The target is an OmpA-like domain-containing protein from Gammaproteobacteria.

Target sequence: MLKHIFKTACLLLALTTLSASMSLGQLNYKQARMLKQEGFSLTSEGWSLGLPEKLLFGFDQAEIQAHNQQALQQLSSKLLKYKLDKVKIIGHSDNVGDLTYNLKLSGERAENVAQIFMQQGFRPNHLQVIPRGAEQPLVPNTSPENRAMNQRVNVVIVP

Starting minibinder sequence: MLDREVDRLIREFIDEISSSSSFSEIIRRARSFKKKVRKLLERNGLPLREEVASIAKRFLEEFKERGAGKDKAGAYYLLLFQALVSD

Every structure and binding outcome described here is a computational prediction, not a measurement.

## Candidate 1

Q: Is Ser22Asp + Phe81Leu a favourable change to the starting binder?

A: Yes, it is predicted to be favourable, and this candidate becomes the parent sequence. In a binder loop, Ser22 rests against target His67, whereas Asp22 only grazes that area. In helix 4, Phe81 has no stable contact, while the smaller Leu81 just reaches target Met149. The gain may be indirect: binder Ser21 adds a backbone hydrogen bond to target Asn68, and binder Ile27 settles against target Glu38.

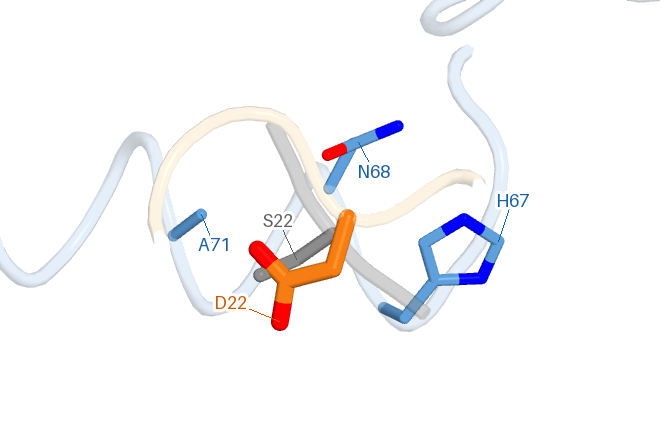
Ser22Asp beside target His67, Asn68 and Ala71, with the old side chain gray, the new one orange and target residues blue. Dashes in these pictures mark polar contacts in a single prediction; some don't hold up in repeat predictions, and the text doesn't count them.

## Candidate 2

Q: What consequence does Ile26Trp + Ala75Leu have for binding?

A: Predicted binding becomes much weaker. In the parent sequence, Ile26 of helix 2 brushes target Leu55, and Ala75 of helix 4 lies against target Pro52 and Leu55. The candidate cannot be placed reliably on the target, so its contacts are unknown. Enlarging two side chains near the same leucine may overcrowd the site.

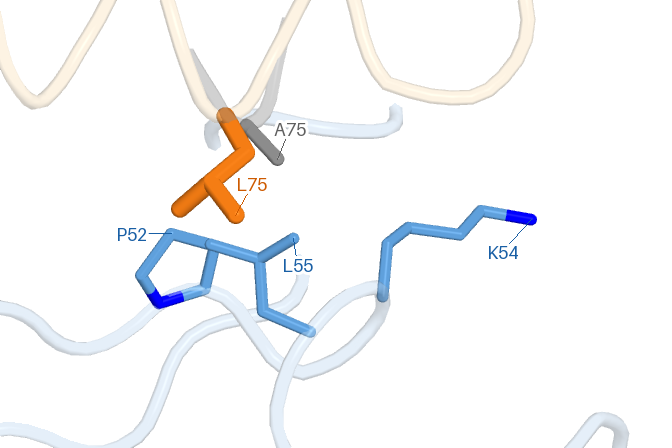
Ala75Leu overlaid on the earlier design's pose, near target Pro52, Lys54 and Leu55.

## Candidate 3

Q: Can I order Asp71Ile + Leu79Phe + Leu81Phe without worrying about losing predicted binding?

A: No, predicted binding drops sharply, and no trustworthy binding arrangement emerges. All three positions lie in helix 4. Isoleucine removes the negative charge that Asp71 holds against target Lys54, and a phenylalanine may fit target Pro52 less well than Leu79 does. Phe81, near target Met149, merely restores the starting residue, so it is unlikely to be the whole explanation.

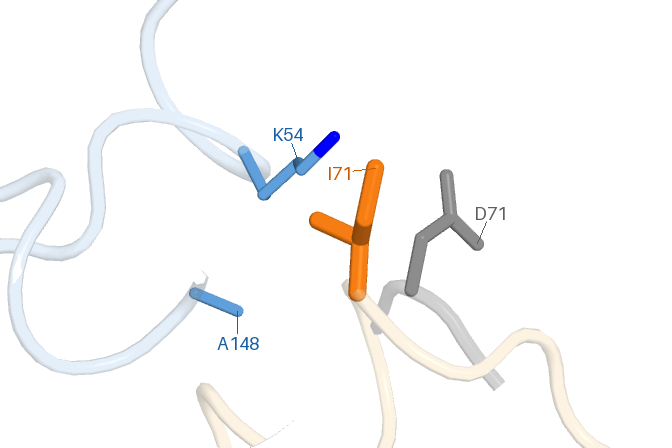
Asp71Ile overlaid on the earlier design's pose, near target Lys54 and Ala148.

## Candidate 4

Q: Is Leu60Glu + Ala73Leu + Leu79Thr predicted to bind less well than the parent sequence?

A: Yes, far less well in the prediction. Leu60 in helix 3 leans on target Glu145, but Glu60 loses that contact, perhaps because like charges repel. The shorter, polar Thr79 only skims target Pro52, where leucine packs. Leu73 reaches target Glu145 more fully than alanine does, without rescuing the candidate.

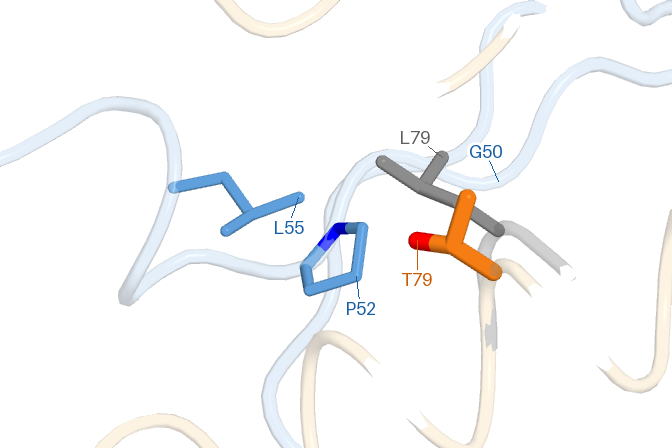
Leu79Thr beside target Gly50, Pro52 and Leu55.

## Candidate 5

Q: Is Arg31Asn + Tyr77Ala + Ser86Asn predicted to bind less well than the parent sequence?

A: No, better binding is predicted, and this becomes the new parent sequence. Near the end of helix 4, Ser86 hydrogen-bonds to the backbone of target Phe40. The longer Asn86 keeps that bond, adds one to the backbone of target Lys36, and packs against target Lys36 and Ser41. In helix 2, Asn31 bonds to the target backbone at Gln37, where Arg31 uses Lys36. Ala77 gives up most of the tyrosine's contact with target Met149. Amides suit exposed backbone, which may explain the gain, but no mutation is tested alone.

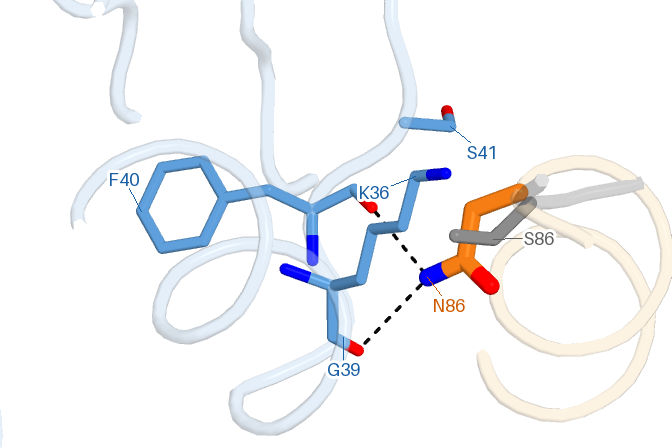
Ser86Asn beside target Lys36, Gly39, Phe40 and Ser41.

## Candidate 6

Q: Is there any predicted binding benefit from Ile27Gly + Leu81Ile + Asn86Ser?

A: None; the combination is a predicted liability. Binder Ile27 covers target Glu38, Gly39 and Leu49, and glycine loses this packing while possibly loosening helix 2. Ser86 lacks the asparagine's hydrogen bonds to the target backbone. Ile81 meets target Met149 as leucine does, so the other two mutations are likelier causes.

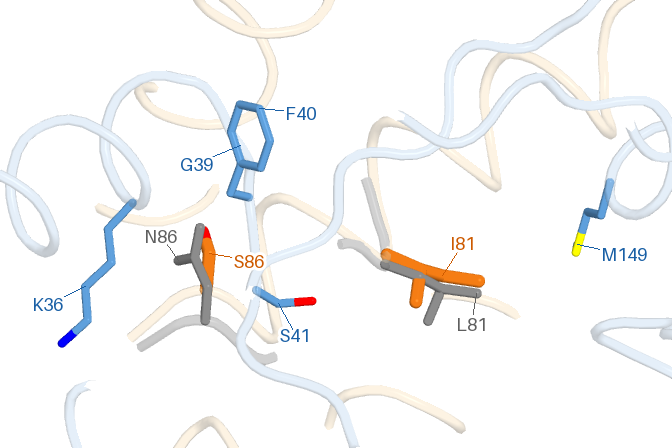
Asn86Ser and Leu81Ile with target Lys36, Gly39, Phe40, Ser41 and Met149.

## Candidate 7

Q: Could you say whether Phe23Pro + Asn31Trp + Leu60Ile is a favourable change?

A: It is predicted to be unfavourable. Phe23 in helix 2 fills a largely hydrophobic patch of target Leu51, Leu56, Asn68, Ala71 and Leu72, and its backbone hydrogen-bonds to Asn68. Proline, smaller and without a backbone NH, retains only Leu51 and Leu56, which probably drives the loss. Trp31 still bonds to the backbone of target Gln37, and Ile60 still meets target Glu145.

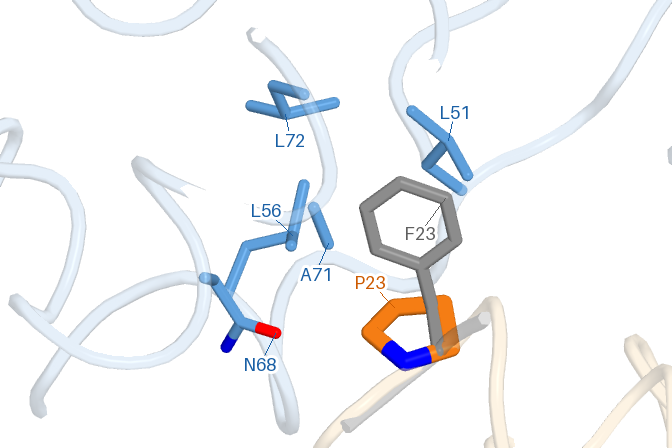
Phe23Pro among target Leu51, Leu56, Asn68, Ala71 and Leu72.

## Candidate 8

Q: What does Gln82Ser + Asp87Ile do to binding?

A: Modelled binding becomes weaker. Gln82 extends from helix 4 to pack against target Gly50 and hydrogen-bond to its backbone. Serine appears too short for this, and only grazes target Gly39 and Ser41. At the binder's tip, Ile87 makes a backbone hydrogen bond to target Lys36 that Asp87 lacks, but this does not compensate.

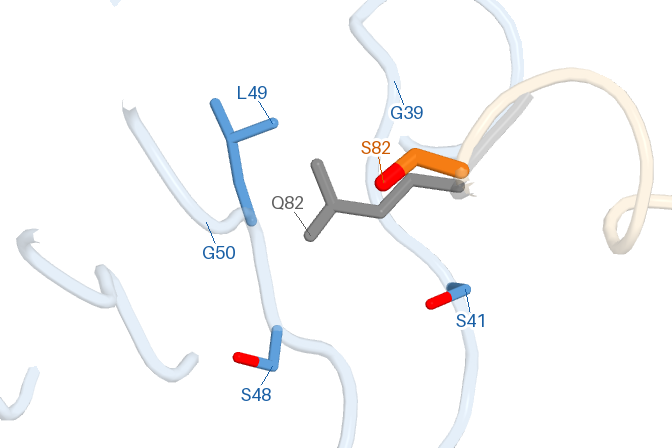
Gln82Ser near target Gly39, Ser41, Ser48, Leu49 and Gly50.

## Candidate 9

Q: Can I order Phe13Leu + Ser21Lys + Gly69Asp without risking a loss of predicted binding?

A: By the prediction, yes: binding should hold about steady, and the parent sequence stays. Binder positions 13 and 69 have no lasting target contact before or after. Lys21 keeps the loop's backbone hydrogen bond to target His67, but loses the serine's packing there and its bond to target Asn68. Binder Asp22 now packs on target His67 and Ala71, possibly offsetting this.

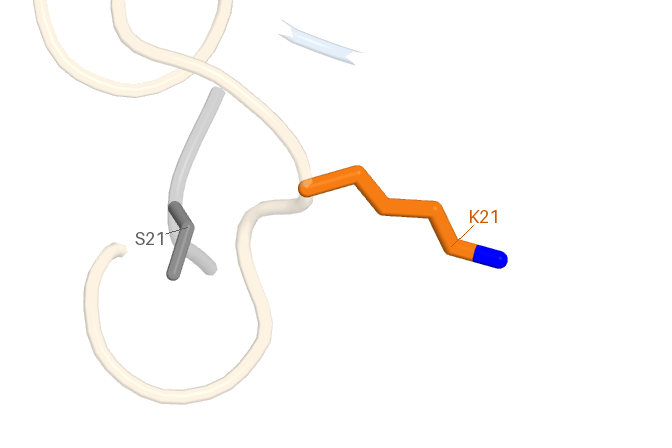
Ser21Lys with the old binder overlaid on the new pose, and no target residue close enough to be drawn.

## Candidate 10

Q: Is Phe23Met + Asp71Glu computed to bind less well than the parent sequence?

A: Yes, it is computed to bind less well. Met23 keeps most of the phenylalanine's contacts but misses target Leu56, and binder Ile27 slips off target Gly39 and Leu49. Glu71 forms a salt bridge with target Lys54, which Asp71 hardly reaches. As with proline, the result suggests that the patch prefers a broad aromatic ring.

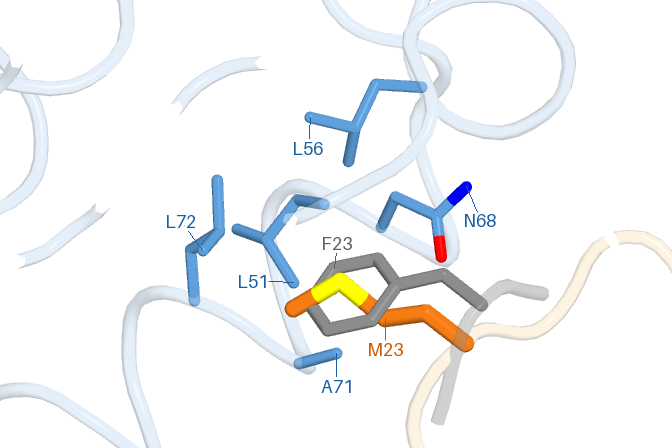
Phe23Met among target Leu51, Leu56, Asn68, Ala71 and Leu72.

## Candidate 11

Q: Is Leu60Lys + Gly74Phe expected to weaken binding?

A: Yes, it is predicted to bind much more weakly. Lys60 loses the leucine's contact with target Glu145 despite its complementary charge, so repulsion need not be what undoes Glu60 either. In helix 4, Gly74 lies close to target Glu145, Ala148 and Met149, and Phe74 presses on them all. That extra contact may really be crowding.

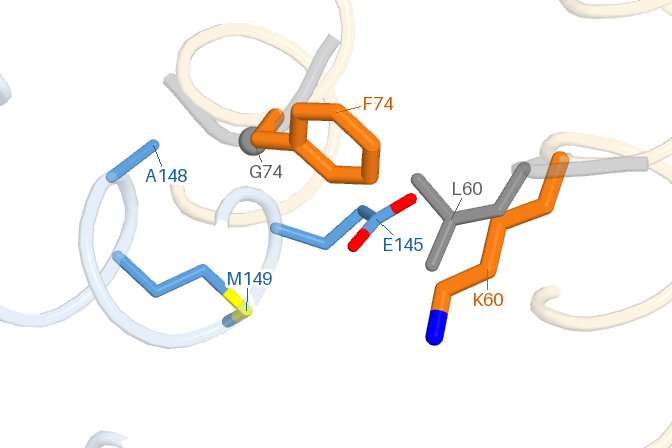
Gly74Phe and Leu60Lys with target Glu145, Ala148 and Met149.

## Candidate 12

Q: Does Ala75Phe + Leu81Phe + Asn86Arg bring any predicted binding benefit?

A: None; it is a large predicted liability. Phe75 stays on target Pro52 but trades Leu55 for Lys54, suggesting that the ring does not fit where alanine sits. Arg86 bonds to the target backbone at Gly39 instead of Lys36 and Phe40, and brings positive charge near Lys36. Phe81 preserves the contact with target Met149.

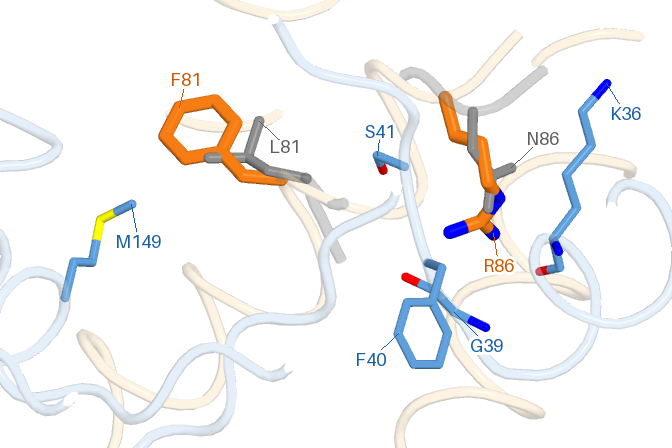
Asn86Arg and Leu81Phe with target Lys36, Gly39, Phe40, Ser41 and Met149.

## Candidate 13

Q: Is Leu79Met + Val85Gly a favourable change?

A: It is predicted to be roughly neutral, and is not carried forward. Met79 keeps the leucine's contact with target Pro52 and also reaches Leu55, so a flexible hydrophobic chain seems acceptable here. Binder position 85 only brushes target Ser41 with either residue.

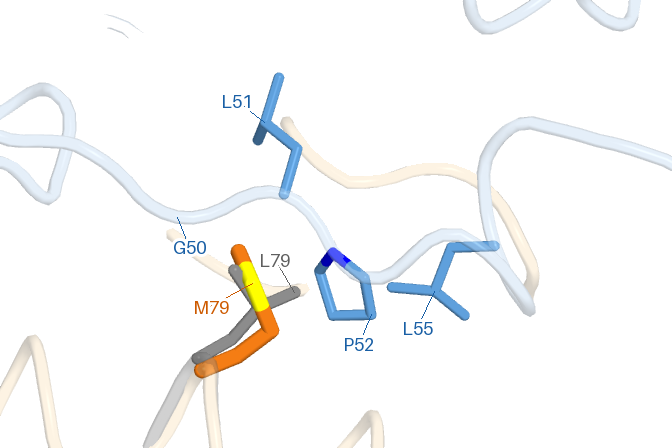
Leu79Met beside target Gly50, Leu51, Pro52 and Leu55.

## Candidate 14

Q: How does Leu60Phe + Ala75Leu affect binding?

A: Predicted binding becomes weaker. Phe60 still rests on target Glu145, while Leu75 adds target Lys54 and Ala148 to the alanine's Pro52 and Leu55. These contacts do not explain the decline. However, every candidate that enlarges Ala75 fares worse, hinting that space there is limited.

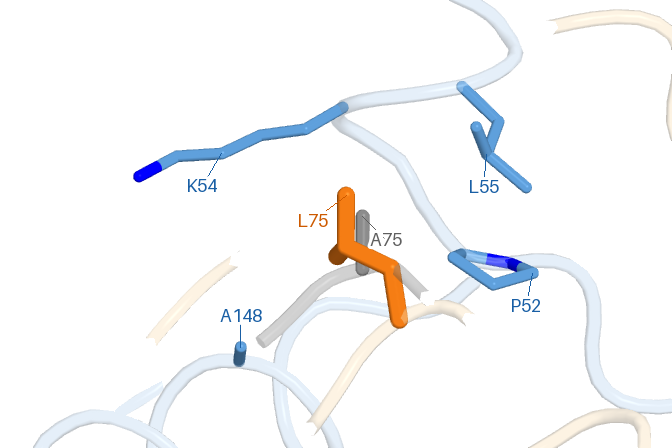
Ala75Leu among target Pro52, Lys54, Leu55 and Ala148.

## Candidate 15

Q: Can I order Asn31Trp + Lys72Gln + Gln82Glu and count on keeping the predicted binding?

A: No, predicted binding falls steeply. Trp31 loses the asparagine's hydrogen bond to the backbone of target Gln37, although it keeps that bond in candidate 7. Gln72 loses the lysine's faint contact with target Leu55. Glu82 retains the glutamine's contacts with target Gly50, though a charge may be costly in that spot. Binder Ser21 and Ile27 also shed contacts, so the cause is hard to assign.

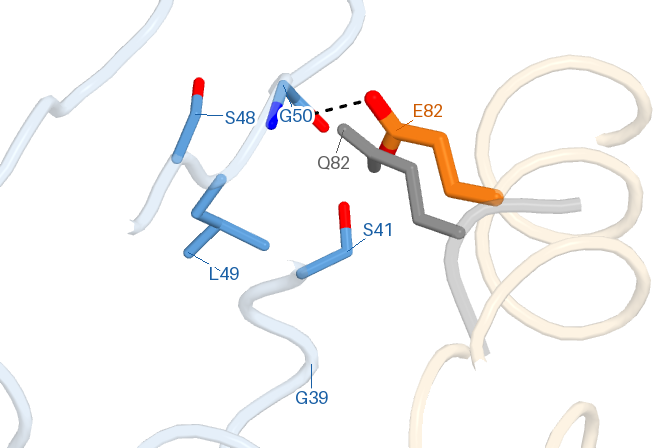
Gln82Glu near target Gly39, Ser41, Ser48, Leu49 and Gly50.

## What the predictions favour

Candidate 5 is the best design overall. It carries Ser22Asp + Arg31Asn + Tyr77Ala + Phe81Leu + Ser86Asn and is predicted, with a confidently modelled interface, to bind far better than the starting binder.

Final sequence: MLDREVDRLIREFIDEISSSSDFSEIIRRANSFKKKVRKLLERNGLPLREEVASIAKRFLEEFKERGAGKDKAGAYALLLLQALVND

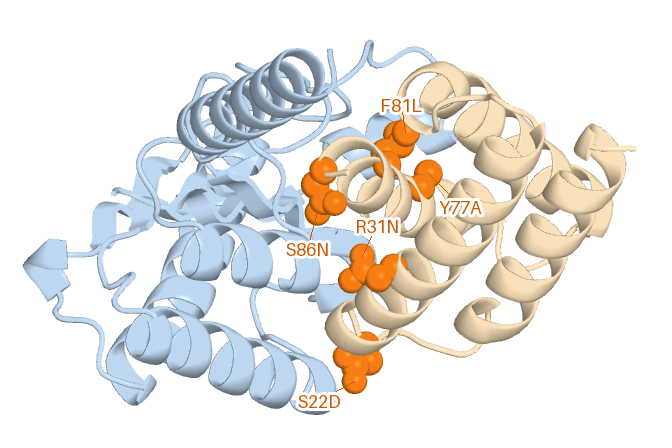
The whole final complex, with the target pale blue, the binder pale orange and side chains that differ from the start as orange spheres.

Because the mutations come in groups, each positional preference is an inference. The predictions favour aromatic Phe23 in the patch around target Leu51, Leu56 and Leu72, with Ile27 covering target Glu38, Gly39 and Leu49. Around target Pro52, they favour a small Ala75, Leu78, and leucine or methionine at binder position 79. Leucines at binder positions 60 and 81 suit target Glu145 and Met149, respectively.

The polar contacts favour neutral amides that reach the target's backbone: Asn31 to Gln37, Gln82 to Gly50, and Asn86 to Lys36 and Phe40. The predictions argue against bulk at binder positions 26, 74 and 75, charge at 60, 82 and 86, tryptophan at 31, and smaller side chains at 23, 27, 79, 82 and 86.